User: The target is a hemerythrin-like domain-containing protein from a Bacteroidales bacterium.

Target sequence: MPENYRHTNISIIDESHDKLSEIQKHVNNLKEKGAGKNDLADIFFALSYFFENHLIKEELYLKSKGYPNFDNHKISHFEFIKGIERLMDNYESNVNNTLKDLDMFIGEWLHSHSSNYNRDMVDYLNQKK

Starting minibinder: NPPSPPSPELEEAMQKAYDEFMDRLAKAAKKILENAGGLSPGELIKLLLKLLFKFYEQYQEELDEIEEEFENQ

Backbone model:
Amino acid sequence: MPENYRHTNISIIDESHDKLSEIQKHVNNLKEKGAGKNDLADIFFALSYFFENHLIKEELYLKSKGYPNFDNHKISHFEFIKGIERLMDNYESNVNNTLKDLDMFIGEWLHSHSSNYNRDMVDYLNQKK
Amino acid sequence: NPPSPPSPELEEAMQKAYDEFMDRLAKAAKKILENAGGLSPGELIKLLLKLLFKFYEQYQEELDEIEEEFENQ
């Protein structure tokens, strides 16, 4: 099922969602056109960079605002990067299955994270404005 | 009782810790990349991710220590 993302107008949140969605679109393109080990390595580099520059930065922002549910939000981010790490194991032996699993993982994480954490976070942050 | 929002001084200390963490990570990652001769892309990614987890854990501990210092004021 496609995710219906409603933009929050909080730039760090919307930029993170849009960036990960862009990476997922690239994964889907690779699934259709065929991919080698280096194409998937580039995706893993992009996902690691995403964690560093979007998710960890988001965590600083939330902590600086005193977000009460910060710990659960951080756990969700950590589950993301640990899931990526698990998908990296043995990806060289089956690139196509890894791409499929990666697409599914990103989609499920985006949906769950948006449904379970972003709304509560956005409501808190809007109250703080 | 709802928590009080962080003070500007606490926010500044946390931002400084974040900036230092990102700088340490970038410098260490650059060293790995400069010495990456002979590593496959997969080996390189795994090494960089292991580095990230190590520095991220240290950064989280530093943030906890900073918050404890401000709570004791």

What is the site like?

Expert: It is mostly helical, with hydrophobic target residues such as F45, I56, I81 and M88 among charged ones such as E59, K63 and E92. The binder covers it with two helices, chiefly the second. All structures and outcomes here are computed rather than measured.

User: What does the binder swap E67->N do?

Expert: Predicted binding is about the same. This second-helix position loses its salt bridge to target K63, but binder D64 forms one, perhaps compensating. The starting design stays.

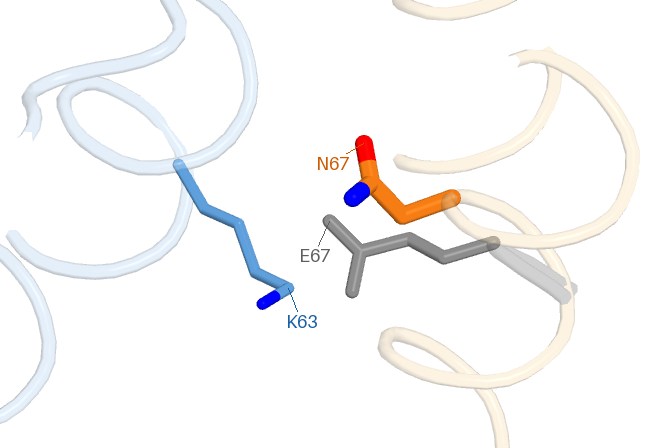
E67->N near target K63, with the old side chain gray, the new one orange and target residues blue. Throughout, dashed lines are the polar contacts of just the one model drawn; the text goes by what most predictions agree on, which may be fewer bonds.

User: And Y18->L + L49->F + F53->Y?

Expert: The calculation disfavors this trial, so it is dropped. On the first helix, L18 keeps target L60 but loses I56 and K57. On the second, F49 adds target S48 and I84, while Y53 hydrogen-bonds to target E85 and the I81 backbone but leaves F78 and K82. No single swap can be blamed.

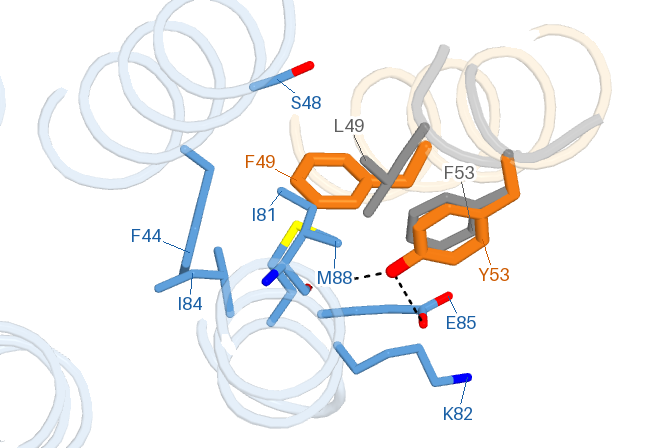
L49->F + F53->Y around target S48, I81, I84 and E85.

User: What about L52->F + Y56->F + E67->K?

Expert: It is predicted to diminish binding greatly and is discarded. The binder cannot be placed reliably, so its new contacts are unknown. Plausibly, it suffers from losing the hydroxyl that bonds to target E59, putting positive charge near target K63, or crowding target F51 and E52.

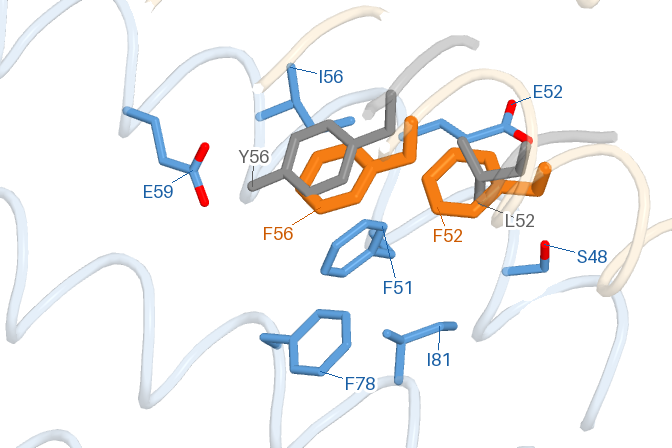
L52->F + Y56->F with target F51, E52, I56 and E59.

User: How does L25->I + L49->Y + F53->L fare?

Expert: It is computed to be roughly neutral and is not kept. Y49 gains hydrogen bonds to the target backbone at F44 and S48, but L53 loses target F78 and E85, and I25 only grazes target E52. Gains and losses may cancel.

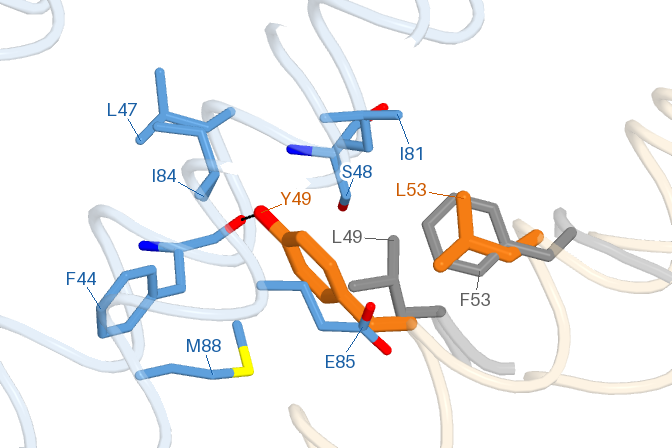
L49->Y + F53->L with target F44, S48, I81 and E85.

User: What does G42->K do?

Expert: It is predicted to boost binding, giving the best design so far. Glycine, early in the second helix, hardly reaches target Y91 and E92. Lysine lies against both and M88, hydrogen-bonds to the target's D89 backbone and forms a salt bridge with E92. Its length and positive charge probably suit this acidic edge.

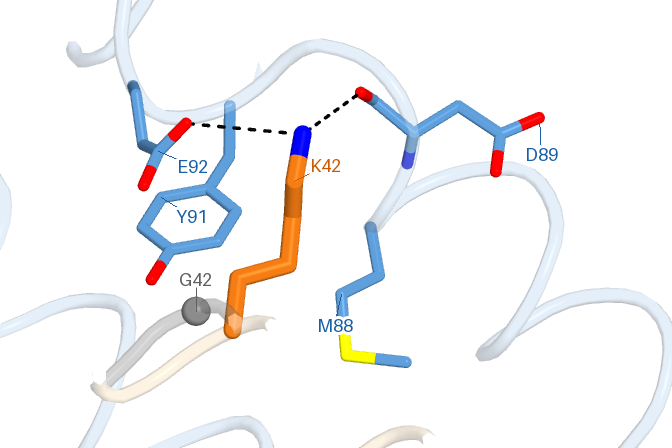
G42->K with target M88, D89, Y91 and E92.

User: With K42 carried forward, what about F21->T + L49->F + Q60->H?

Expert: This is computed to be unfavorable and is dropped. H60 gains a hydrogen bond to target E59 and F49 touches more of the target, but T21 loses target I56, and binder K42 loses its salt bridge. Those losses may outweigh the gains.

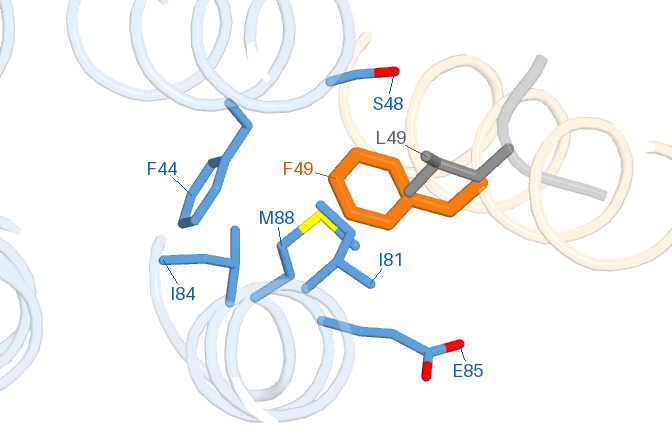
L49->F with target S48, I81, I84 and M88.

User: And P3->Y?

Expert: The calculation shows no real preference, so proline stays. Neither residue in this binder loop holds a lasting contact with the target.

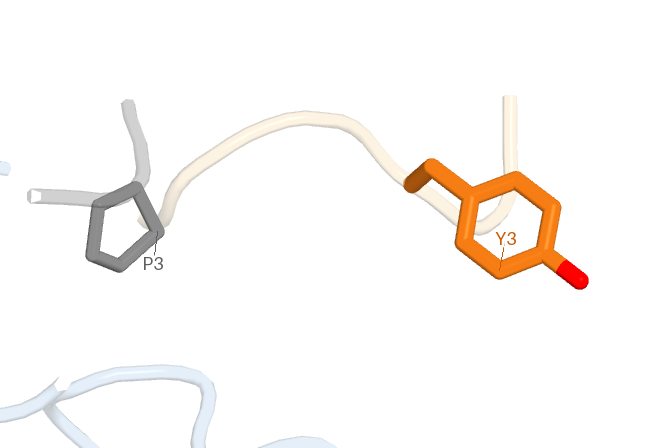
P3->Y, with the old binder laid onto the new pose and no target residue near enough to draw.

User: What about E11->Q?

Expert: Predicted binding hardly moves, and E11 stays. Both side chains rest on target S64 from the first helix, suggesting the charge is dispensable.

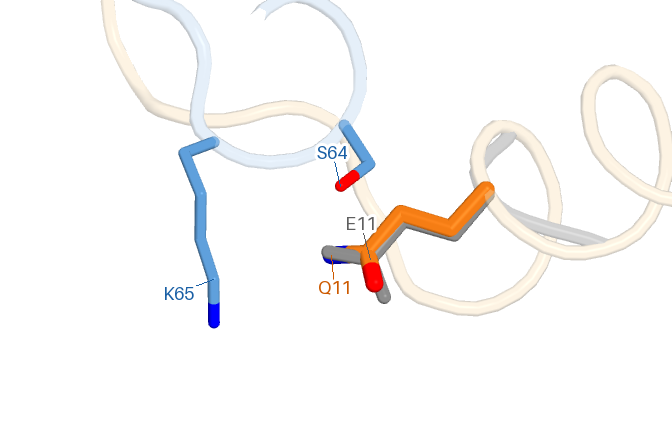
E11->Q beside target S64 and K65.

User: And E11->D?

Expert: This too is computed to be neutral and is not adopted. The shorter aspartate only brushes target S64, so that contact seems to matter little.

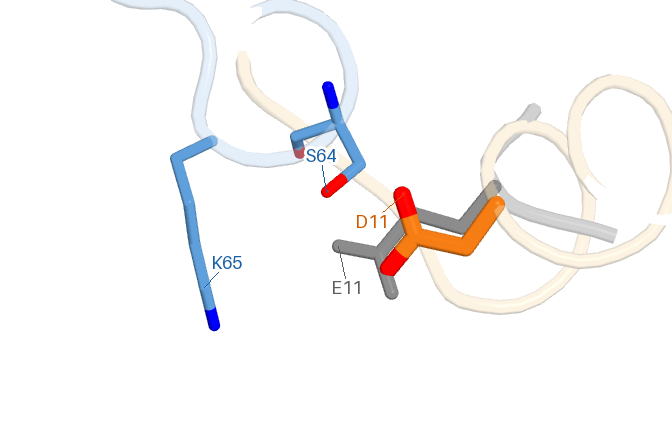
E11->D beside target S64 and K65.

User: How does L25->V + I45->P + E67->K fare?

Expert: It is strongly disfavored by the calculation and discarded. V25 scarcely reaches target E52, P45 loses target F44, and K67 replaces a salt bridge with like charge beside target K63. Proline may also strain the second helix, though the trial cannot separate these effects.

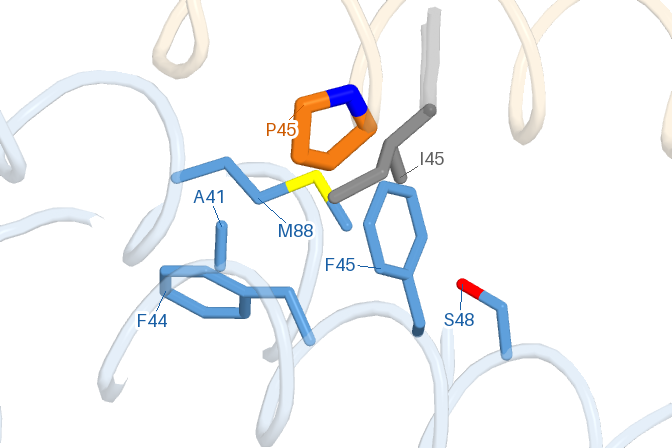
I45->P with target A41, F44, F45 and M88.

User: What does I45->A do?

Expert: It is predicted to diminish binding greatly, so I45 stays. Alanine still meets target F45 and M88 but loses A41 and F44. As a lone swap, it suggests this hydrophobic patch needs a larger side chain to fill it.

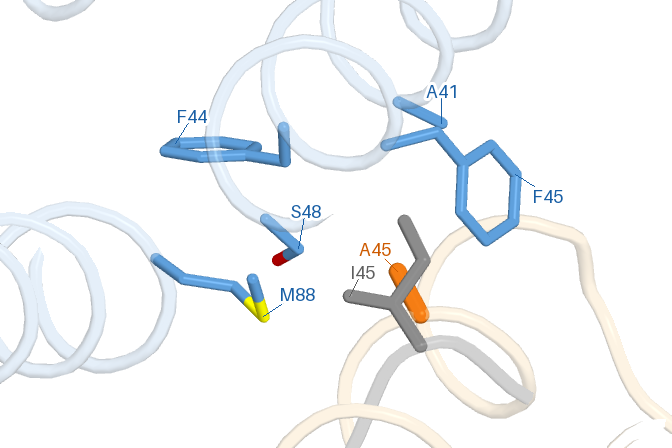
I45->A with target A41, F44, F45 and M88.

User: And Y18->G?

Expert: The computed result is about even, and Y18 stays. Glycine gives up target K57 and nearly all contact with L60. Binder F21 picks up L60, which may cushion the loss.

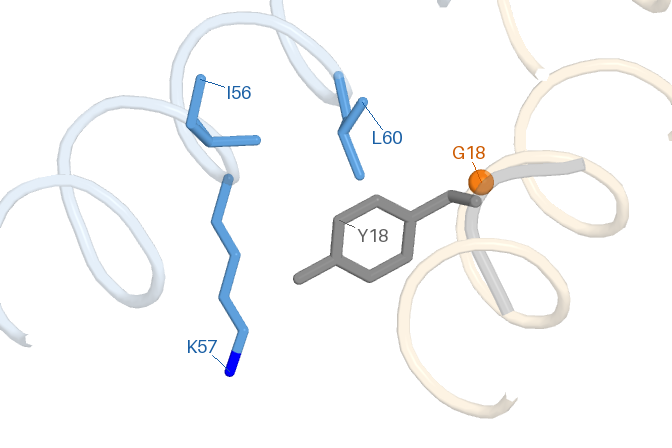
Y18->G with target I56, K57 and L60.

User: What about L25->M?

Expert: It leaves predicted binding much the same and is not kept. Leucine rests on target E52 while methionine merely skims it, suggesting a minor contact.

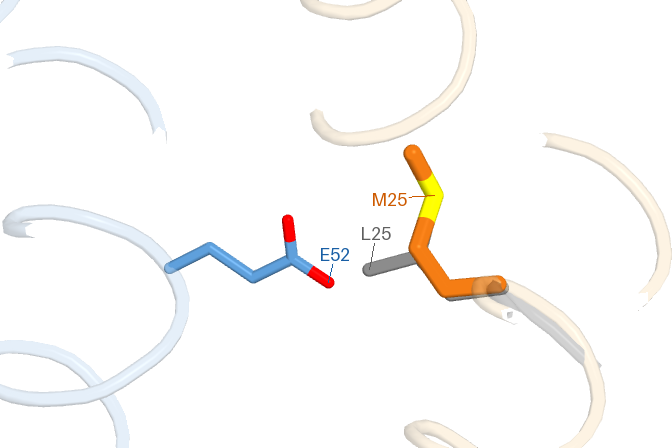
L25->M beside target E52.

User: How about E11->D + P41->L + L52->F?

Expert: The calculation disfavors it, and it is dropped. L41 settles on target A41 and F52 adds target I56, but binder F21, L25 and Y56 lose target I56, E52 and F51, respectively. The new ring may displace its neighbors. Since E11->D alone is neutral, suspicion falls on the other swaps.

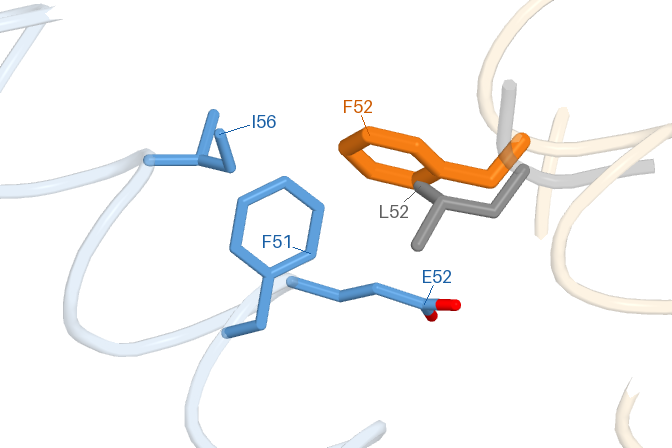
L52->F with target F51, E52 and I56.

User: And I45->L?

Expert: It is computed to be about neutral, so isoleucine remains. Leucine loses target A41 but keeps F44, F45 and M88. Alanine and proline both lose F44, so having the bulk to reach it may be what counts.

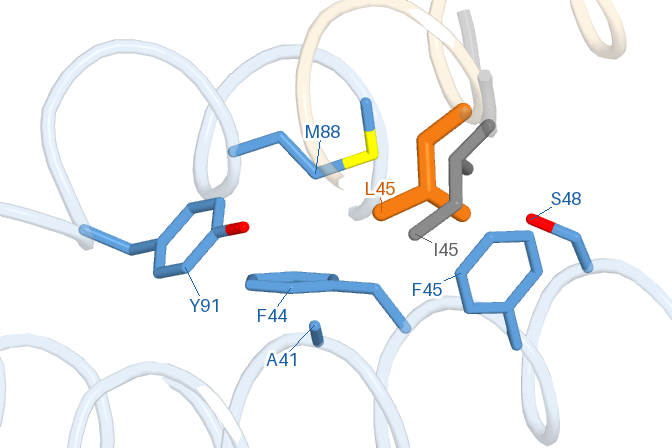
I45->L with target A41, F44, F45 and M88.

User: What about F21->Y + L48->N + F53->W?

Expert: This trial is computed to be highly unfavorable and is discarded. Y21 keeps target I56, N48 trades a faint touch on target F45 for a hydrogen bond to S48, and W53 adds target F78 and a hydrogen bond to E85. However, salt bridges to target K63, D89 and E92 vanish. Those losses, or the cost of burying polar groups, may explain it.

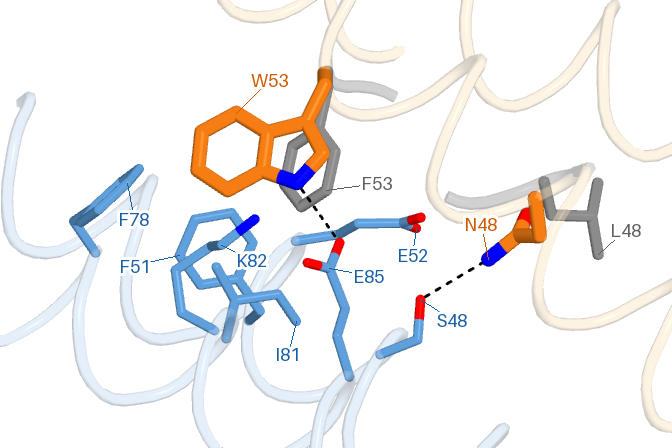
L48->N + F53->W with target S48, F78, I81 and E85.

User: And P3->F + Y59->F + Q60->H?

Expert: The calculation favors it, and all three swaps are kept. F3 makes no stable target contact. On the second helix, F59 sits against target I56 and L60, which tyrosine hardly touches; shedding the hydroxyl may suit these nonpolar residues. Where glutamine grazes target K74, H60 contacts K74 and F70 and hydrogen-bonds to E59. Q60->H also appears in a disfavored trial, and no swap here earns the credit alone.

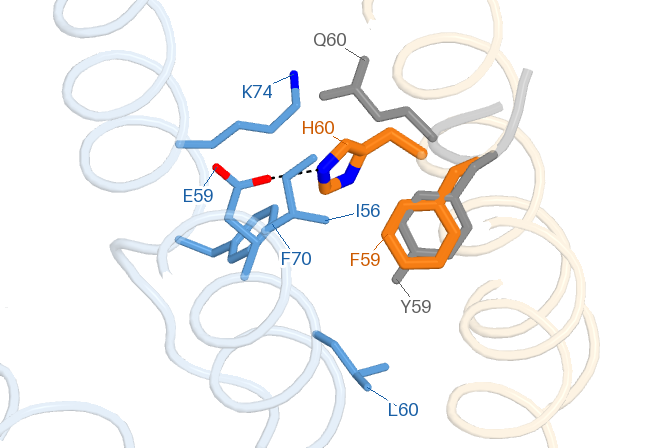
Y59->F + Q60->H with target I56, E59, L60, F70 and K74.

User: Which design is best overall?

Expert: The one carrying P3->F + G42->K + Y59->F + Q60->H, which is predicted to bind better than the start and has a confidently modelled interface.

Final sequence: NPFSPPSPELEEAMQKAYDEFMDRLAKAAKKILENAGGLSPKELIKLLLKLLFKFYEQFHEELDEIEEEFENQ

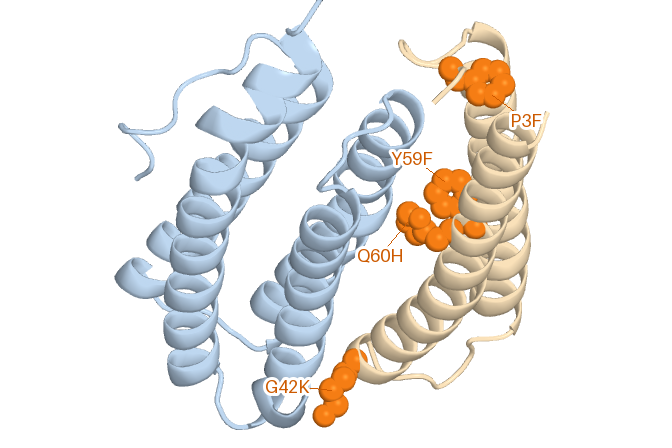
The final complex, with the target pale blue, the binder pale orange and the changed side chains as orange spheres.

User: What does this target want from a binder?

Expert: The predictions favor a second helix with a well-fitted hydrophobic face: isoleucine or leucine at 45 against target F44, F45 and M88, L49 and F53 over target I81, and L52 by target F51. They favor lysine at binder position 42, beside target D89 and E92. Farther along, the favored design has F59 against target I56 and L60, with Y56 and H60 hydrogen-bonding to target E59. Support for positions 49, 52, 53, 56, 59 and 60 comes only from combined swaps.

Binder positions 3, 11, 18, 25 and 67 tolerate the single swaps tried. The predictions argue most directly against shrinking 45 to alanine. They also disfavor combinations with proline at 45, asparagine at 48, phenylalanine at 49 or 52, larger aromatics at 53, or lysine at 67 facing target K63, even where these add contacts.